# Exploring a minibinder for speriolin, mutation by mutation

The target is speriolin from Neognathae.

Target sequence: MDNGVNPYMGVQGYRAGTRNPTWRELVGEVAFQLDRRILASVFPDHERLYGYTVNNIPERIMALALEAAPGSPSERRSLGAVQRYLSVMRRLQSRGYRRSVHPALSEALVNTCGVLASPGGRGLNLNLSPGCLRRALAETLPGAALADALVLLECLEEMAREDGHPLFCW

Starting minibinder: SIEDLFEGFDSAKSIKRLFSKISSDERDRLFESFLLFFIDEYRDGGSNKEQYIRLFSIIMEIYLEAN

Modelled complex:
Amino acid sequence: MDNGVNPYMGVQGYRAGTRNPTWRELVGEVAFQLDRRILASVFPDHERLYGYTVNNIPERIMALALEAAPGSPSERRSLGAVQRYLSVMRRLQSRGYRRSVHPALSEALVNTCGVLASPGGRGLNLNLSPGCLRRALAETLPGAALADALVLLECLEEMAREDGHPLFCW
Amino acid sequence: SIEDLFEGFDSAKSIKRLFSKISSDERDRLFESFLLFFIDEYRDGGSNKEQYIRLFSIIMEIYLEAN
Repeated sequence: MDNGVNPYMGVQGYRAGTRNPTWRELVGEVAFQLDRRILASVFPDHERLYGYTVNNIPERIMALALEAAPGSPSERRSLGAVQRYLSVMRRLQSRGYRRSVHPALSEALVNTCGVLASPGGRGLNLNLSPGCLRRALAETLPGAALADALVLLECLEEMAREDGHPLFCW
Repeated sequence: SIEDLFEGFDSAKSIKRLFSKISSDERDRLFESFLLFFIDEYRDGGSNKEQYIRLFSIIMEIYLEAN
């Protein structure tokens, strides 16, 4: 049992967004947004990614390919996902992303820190400048984890620059 | 054969050495050939889909480590 459970898990009726987010929730959101961006880049035509994680992308791609009918559109889509996954991983690896470290770190951060409540489109009136997010990481994380968490933020900034969307999308 | 790749420590080292000796474009083509080969092997009578999924995942990790 990891200790990454959101302290609000199991509290029925607690309303997300009735309070200002903590810096801890911002840290978790960086990790969550990165992982969702990676998954969306690899699987752009999928409407449901339940159970998909960055760690299991290779397994998901192969399972889809093996279950598809020969020559079907589904088989062709899974072969395309291979190329998109390799492309995004090479791009993130150039920013210091490591498959042996960062997928697990992202999951741990989401589990221990929680994420932002969905704010209904107007967003939080938070300054989400690069300096603000770097400070949130530094104030929340011990030095051993901070360097790797900064890699996650660098990667999220790279994904946002490439796709043209804000750092946090809801 | 597939089970040898799946279980073999020496097989993984051999694949890693091969990937390190060829160009990035050659690695991409070789990796796609592995994928298509595994799909064909499974369809020709493979009975354990999970072995192919696991082997593909291992080779993909080796590929990414080589880059």

All structures and changes in binding described here are computed predictions, not measurements.

## 1. Position 35

Mutating the binder's leucine 35 to phenylalanine sends computed binding sharply up, and this variant becomes the parent for further mutations. Leu35, on the binder's third helix, rests against the target's Met62 and Leu79. The phenylalanine keeps both and also reaches Ile61, Ala65, Ser78 and Val82. Its ring probably fills a largely hydrophobic hollow between the target's helices, outweighing the packing lost at binder residues Phe31, Leu36 and Ile53.

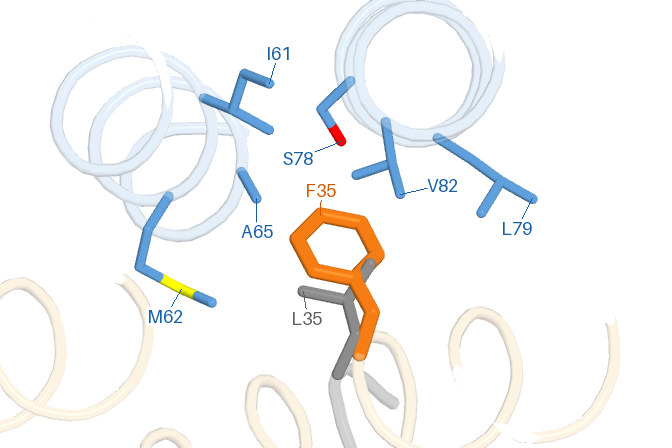
Leucine 35 (gray) to phenylalanine (orange), with target residues Ile61, Met62, Ala65, Ser78, Leu79 and Val82 in blue. These views use one predicted model apiece and draw its polar contacts as dashes; the text follows the consensus of the predictions, so the two can differ.

## 2. Position 42

With tyrosine 42 changed to lysine, the variant comes out far behind in the prediction, so the parent stays. Tyr42 lies against the target's Leu66, whereas the lysine finds no lasting partner, and the binder's Ile39 slips off Leu66 too. A flexible, charged side chain is likely a poor cover for this hydrophobic spot.

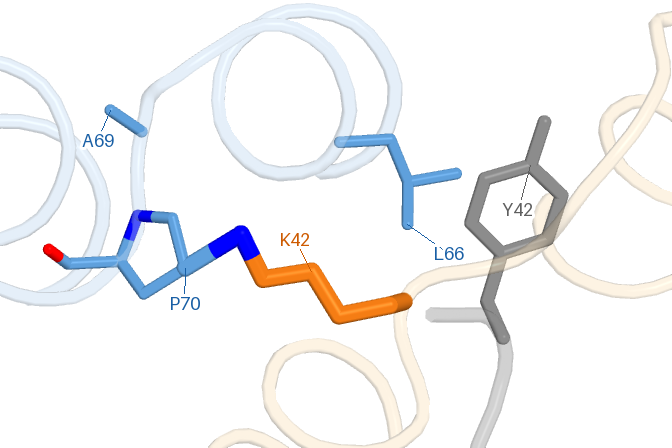
Tyrosine 42 to lysine, with the target's Leu66, Ala69 and Pro70.

## 3. Positions 48, 57 and 60

Asparagine 48 to aspartate, serine 57 to alanine and methionine 60 to valine together raise computed binding, and all three are kept. On the binder's fourth helix, Ala57 settles against the target's Glu59, which serine only grazed. Val60 holds the target's Pro58 and Tyr85 but gives up Val82. Position 48, in a loop, makes no regular contact either way. Compact nonpolar residues may suit this surface, though no single mutation can be credited.

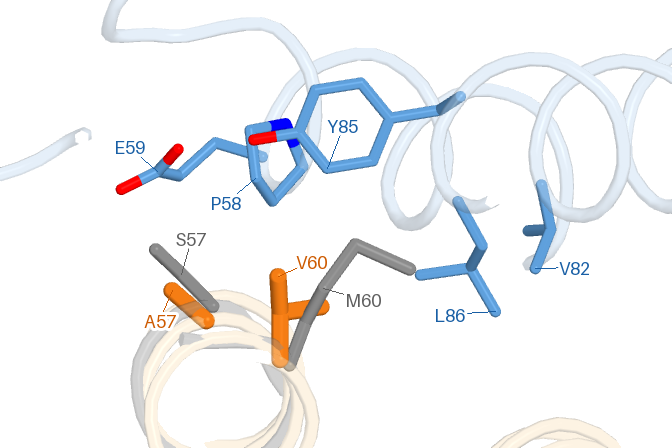
Methionine 60 to valine and serine 57 to alanine, near the target's Pro58, Glu59, Val82 and Tyr85.

## 4. Positions 38, 39 and 43

Changing phenylalanine 38, isoleucine 39 and arginine 43 all to tryptophan makes the design far less likely to bind, by the model, and it is dropped. In the parent, Phe38 meets the target's Met62 and Ile39 its Ala65. Arg43 hydrogen-bonds to the target's Ala68 backbone, leans on Pro70 and forms a salt bridge with Glu75. The variant cannot be placed reliably on the target, so crowding by the bulky rings is only a guess.

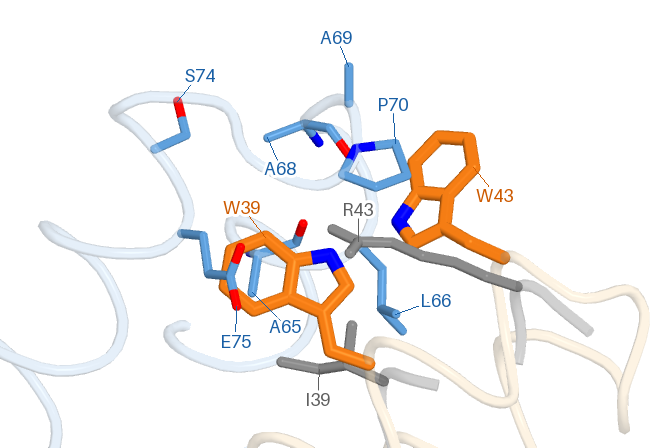
Arginine 43 and isoleucine 39 to tryptophan, with the target's Ala65, Ala68, Pro70 and Glu75.

## 5. Positions 42, 49 and 57

Tyrosine 42 to leucine, lysine 49 to isoleucine and alanine 57 to leucine leave computed binding about level, and the parent stands. Leu42 still covers the target's Leu66. Ile49 only brushes that residue and cannot keep lysine's salt bridge to the target's Glu67, while Leu57 trades the target's Glu59 for Pro58. New packing by the binder's Leu36 and Ile39 may offset the losses.

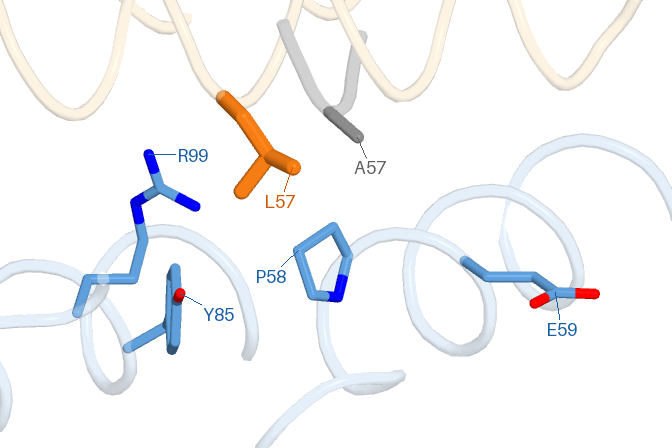
Alanine 57 to leucine, with the target's Pro58, Glu59, Tyr85 and Arg99.

## 6. Position 42

Tyrosine 42 to valine is expected to give a much weaker binder and is not kept. Valine still touches the target's Leu66, but the binder's Lys49, Ile53 and Ala57 lose the target's Glu67, Ala63 and Glu59, respectively. Leucine was tolerated here alongside other mutations, so valine's shorter reach or lower helix propensity may be the trouble.

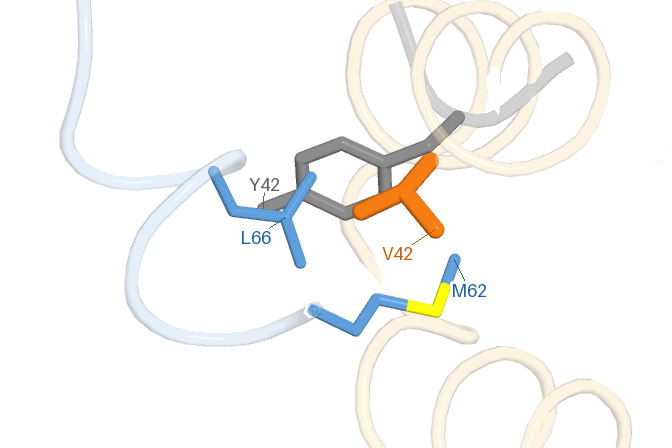
Tyrosine 42 to valine, beside the target's Met62 and Leu66.

## 7. Positions 56, 63 and 67

This variant combines phenylalanine 56 to isoleucine, tyrosine 63 to methionine and asparagine 67 to serine. Computed binding falls steeply, and the parent remains. Ile56 keeps the target's Met62 but loses Pro58 and Val82. Met63 stays on the target's Leu86 without tyrosine's hydrogen bond to Arg90, and the binder's terminal Ser67 lets go of Arg90 as well. Removing the aromatic rings plausibly thins the interface, but the effects cannot be separated.

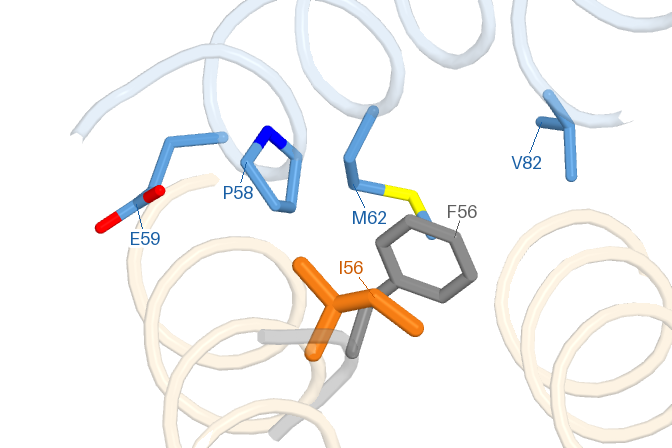
Phenylalanine 56 to isoleucine, with the target's Pro58, Glu59, Met62 and Val82.

## 8. Position 64

Leucine 64 to methionine comes out roughly even in the prediction, so leucine stays. Both residues touch the target's Met89 and make a backbone hydrogen bond to its Gln93. Methionine shifts side-chain packing from Gln93 to the target's Tyr85, apparently a fair exchange.

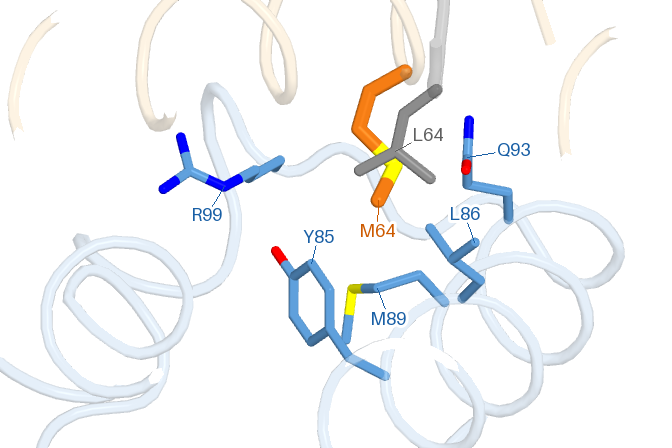
Leucine 64 to methionine, with the target's Tyr85, Met89 and Gln93.

## 9. Positions 2, 31 and 61

With isoleucine 2 to lysine, phenylalanine 31 to leucine and glutamate 61 to aspartate, the variant comes out ahead in the prediction and becomes the parent. Leu31 keeps the target's Leu86 but leaves Val82, Asp61 preserves the salt bridge to the target's Arg99, and position 2 stays off the interface. The binder's Asp28 and Glu32 gain packing on the target's Leu86 and Gln83. A smaller residue at 31 may let these neighbours settle closer, though its role is not isolated.

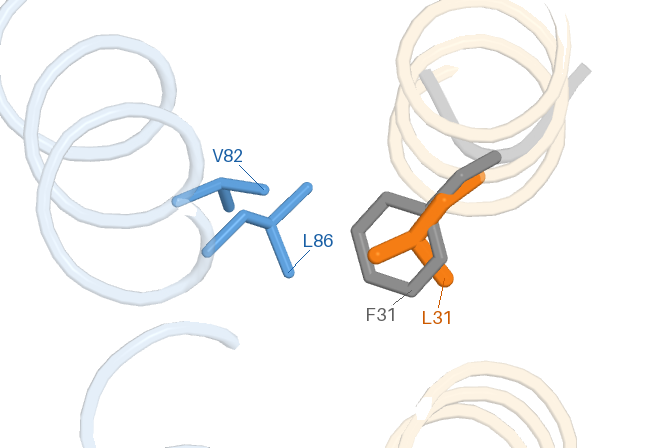
Phenylalanine 31 to leucine, beside the target's Val82 and Leu86.

## 10. Positions 32, 39 and 50

Glutamate 32 to isoleucine, isoleucine 39 to leucine and glutamate 50 to aspartate make little difference to computed binding and are left behind. Glu32 sits against the target's Leu79 and hydrogen-bonds to Gln83, whereas isoleucine only skims them. Leu39 keeps the target's Ala65 and Leu66 and adds Glu75, perhaps compensating. Position 50 has no stable contact before or after.

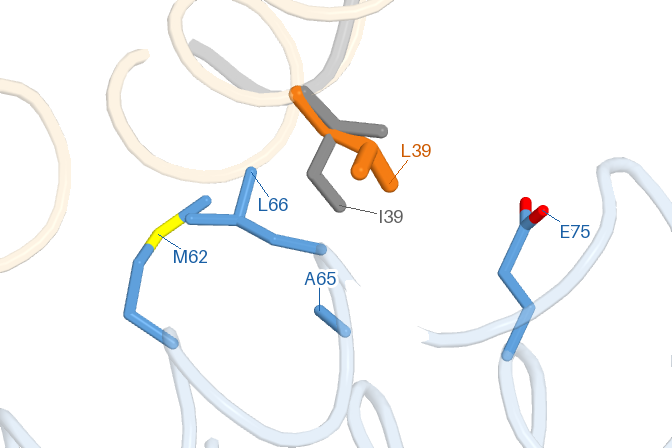
Isoleucine 39 to leucine, with the target's Met62, Ala65, Leu66 and Glu75.

## 11. Positions 32, 39 and 56

Next come glutamate 32 to methionine, isoleucine 39 to methionine and phenylalanine 56 to tyrosine. Computed binding goes down, so the parent holds. Met32 moves to the target's Val82 and loses the Gln83 hydrogen bond, while Met39 adds contact with the target's Glu75. Tyr56 loses Val82, and the binder's Val60 comes off the target's Tyr85. The new hydroxyl may sit poorly among nonpolar neighbours, but the methionines could also contribute.

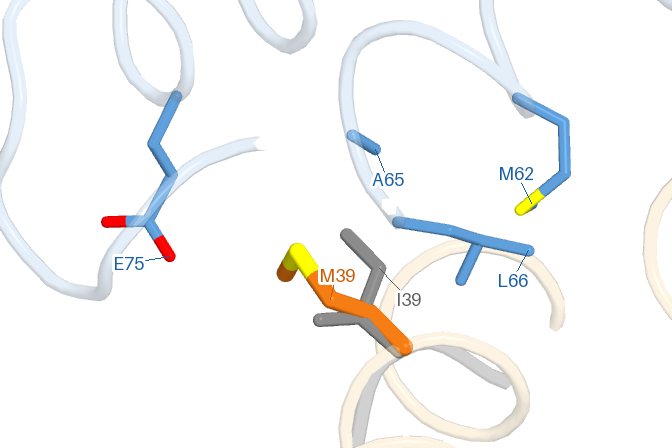
Isoleucine 39 to methionine, with the target's Met62, Ala65, Leu66 and Glu75.

## 12. Positions 35, 63 and 64

Phenylalanine 35 to tryptophan, tyrosine 63 to asparagine and leucine 64 to histidine put the variant far behind in the prediction, and it is discarded. Trp35 retains the ring's target contacts except Ile61. Asn63 hardly reaches the target's Leu86 and drops the Arg90 hydrogen bond. His64 gains a hydrogen bond to the target's Tyr85 but loses Gln93. The cost could lie in the polar replacements, the larger ring, or both.

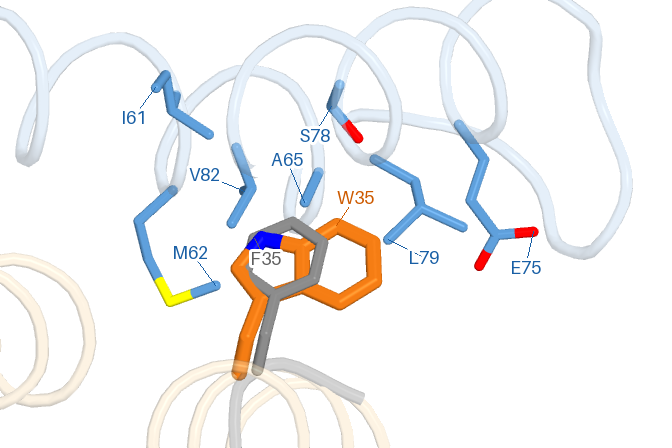
Phenylalanine 35 to tryptophan, among the target's Ile61, Met62, Ala65, Ser78, Leu79 and Val82.

## 13. Positions 35, 38 and 53

After phenylalanine 35 to leucine, phenylalanine 38 to tryptophan and isoleucine 53 to leucine, the design is expected to be a weaker binder, and the parent is retained. Trp38 and Leu53 keep their predecessors' partners, but Leu35 holds only the target's Met62. Given the first variant, an underfilled hollow is the likeliest explanation.

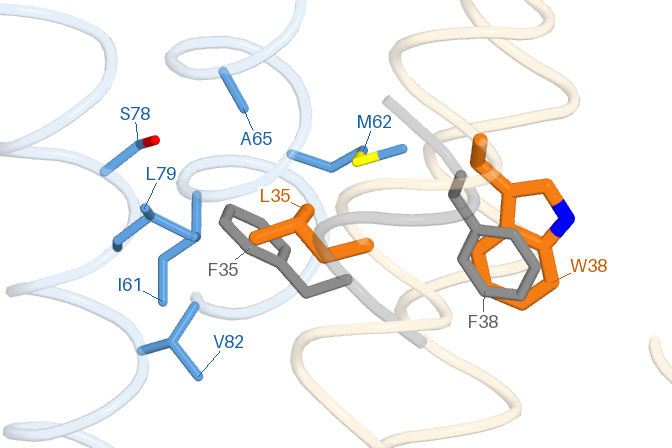
Phenylalanine 35 to leucine and phenylalanine 38 to tryptophan, with the target's Ile61, Met62, Leu79 and Val82.

## 14. Position 42

Tyrosine 42 to valine, now on the current parent, lowers computed binding and is set aside. As in variant 6, contact with the target's Leu66 survives while the binder's Lys49 loses its salt bridge to the target's Glu67. Merely touching Leu66 seems not to be enough.

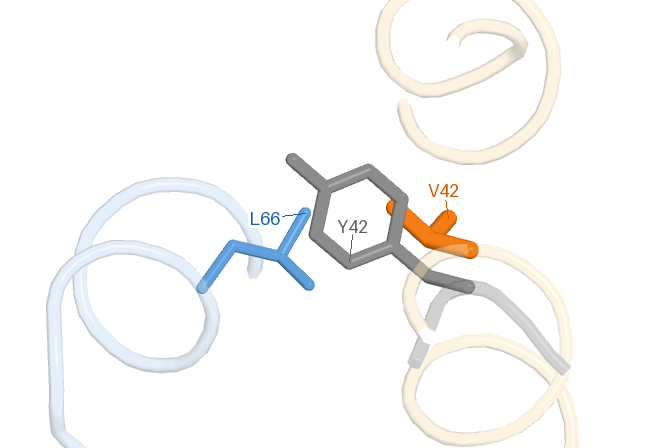
Tyrosine 42 to valine, beside the target's Leu66.

## 15. Positions 32, 40 and 60

Glutamate 32 to isoleucine, aspartate 40 to glutamate and valine 60 to alanine leave the design about as likely to bind, by the model, and none is adopted. Ile32 again forfeits the hydrogen bond to the target's Gln83, and position 40 remains without a regular partner. Ala60 keeps the target's Pro58 but loses Tyr85, which the binder's Leu64 picks up, possibly cushioning the change.

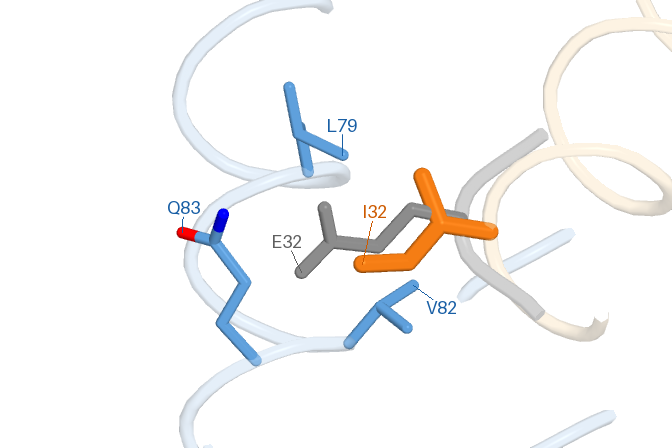
Glutamate 32 to isoleucine, with the target's Leu79, Val82 and Gln83.

## 16. Positions 42, 57 and 64

Tyrosine 42 to phenylalanine, alanine 57 to tyrosine and leucine 64 to glutamine come out behind in the prediction, leaving the parent in place. Phe42 stays on the target's Leu66. Tyr57 adds the target's Pro58 and Arg99, plus a hydrogen bond to its Asn55 backbone. However, Gln64 loses the target's Met89, and the binder's Ile39, Ile53 and Phe56 all shed some hydrophobic packing, which may outweigh those gains.

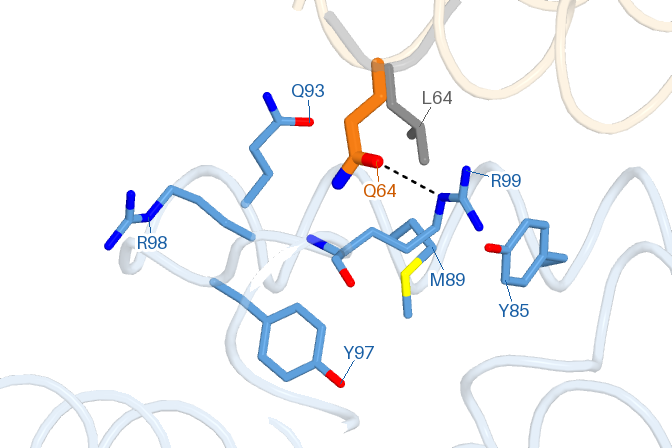
Leucine 64 to glutamine, with the target's Tyr85, Met89, Gln93 and Arg99.

## What speriolin wants from a binder

The best design is variant 9, which also carries the mutations of variants 1 and 3. It has a confidently modelled interface and is expected to be a far stronger binder than the start.

Final sequence: SKEDLFEGFDSAKSIKRLFSKISSDERDRLLESFFLFFIDEYRDGGSDKEQYIRLFAIIVDIYLEAN

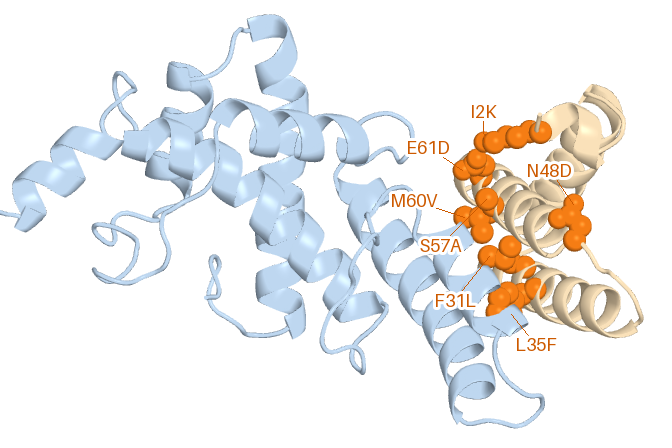
The final complex, with the target in pale blue, the binder in pale orange and side chains that differ from the start as orange spheres.

Most clearly, the predictions favor phenylalanine at binder position 35, in the hollow around the target's Met62, Leu79 and Val82. They also favor tyrosine at 42 over the target's Leu66, with leucine tolerated in one combination.

Combined mutations give less direct support for keeping the binder's Phe56 on the target's Pro58, Met62 and Val82, and Tyr63 on its Leu86 and Arg90. The same goes for leucine at 31 and compact nonpolar residues at 57 and 60. At 64, leucine or methionine serves against the target's Met89. Around this core, the binder's Asp28, Arg43, Lys49 and Asp61 pair with the target's Arg90, Glu75, Glu67 and Arg99, though none of these bridges is tested alone.

The predictions disfavor leucine at 35 and lysine or valine at 42. They also go against combinations that put tryptophans at 38, 39 and 43, strip the rings from 56 and 63, or make position 64 polar.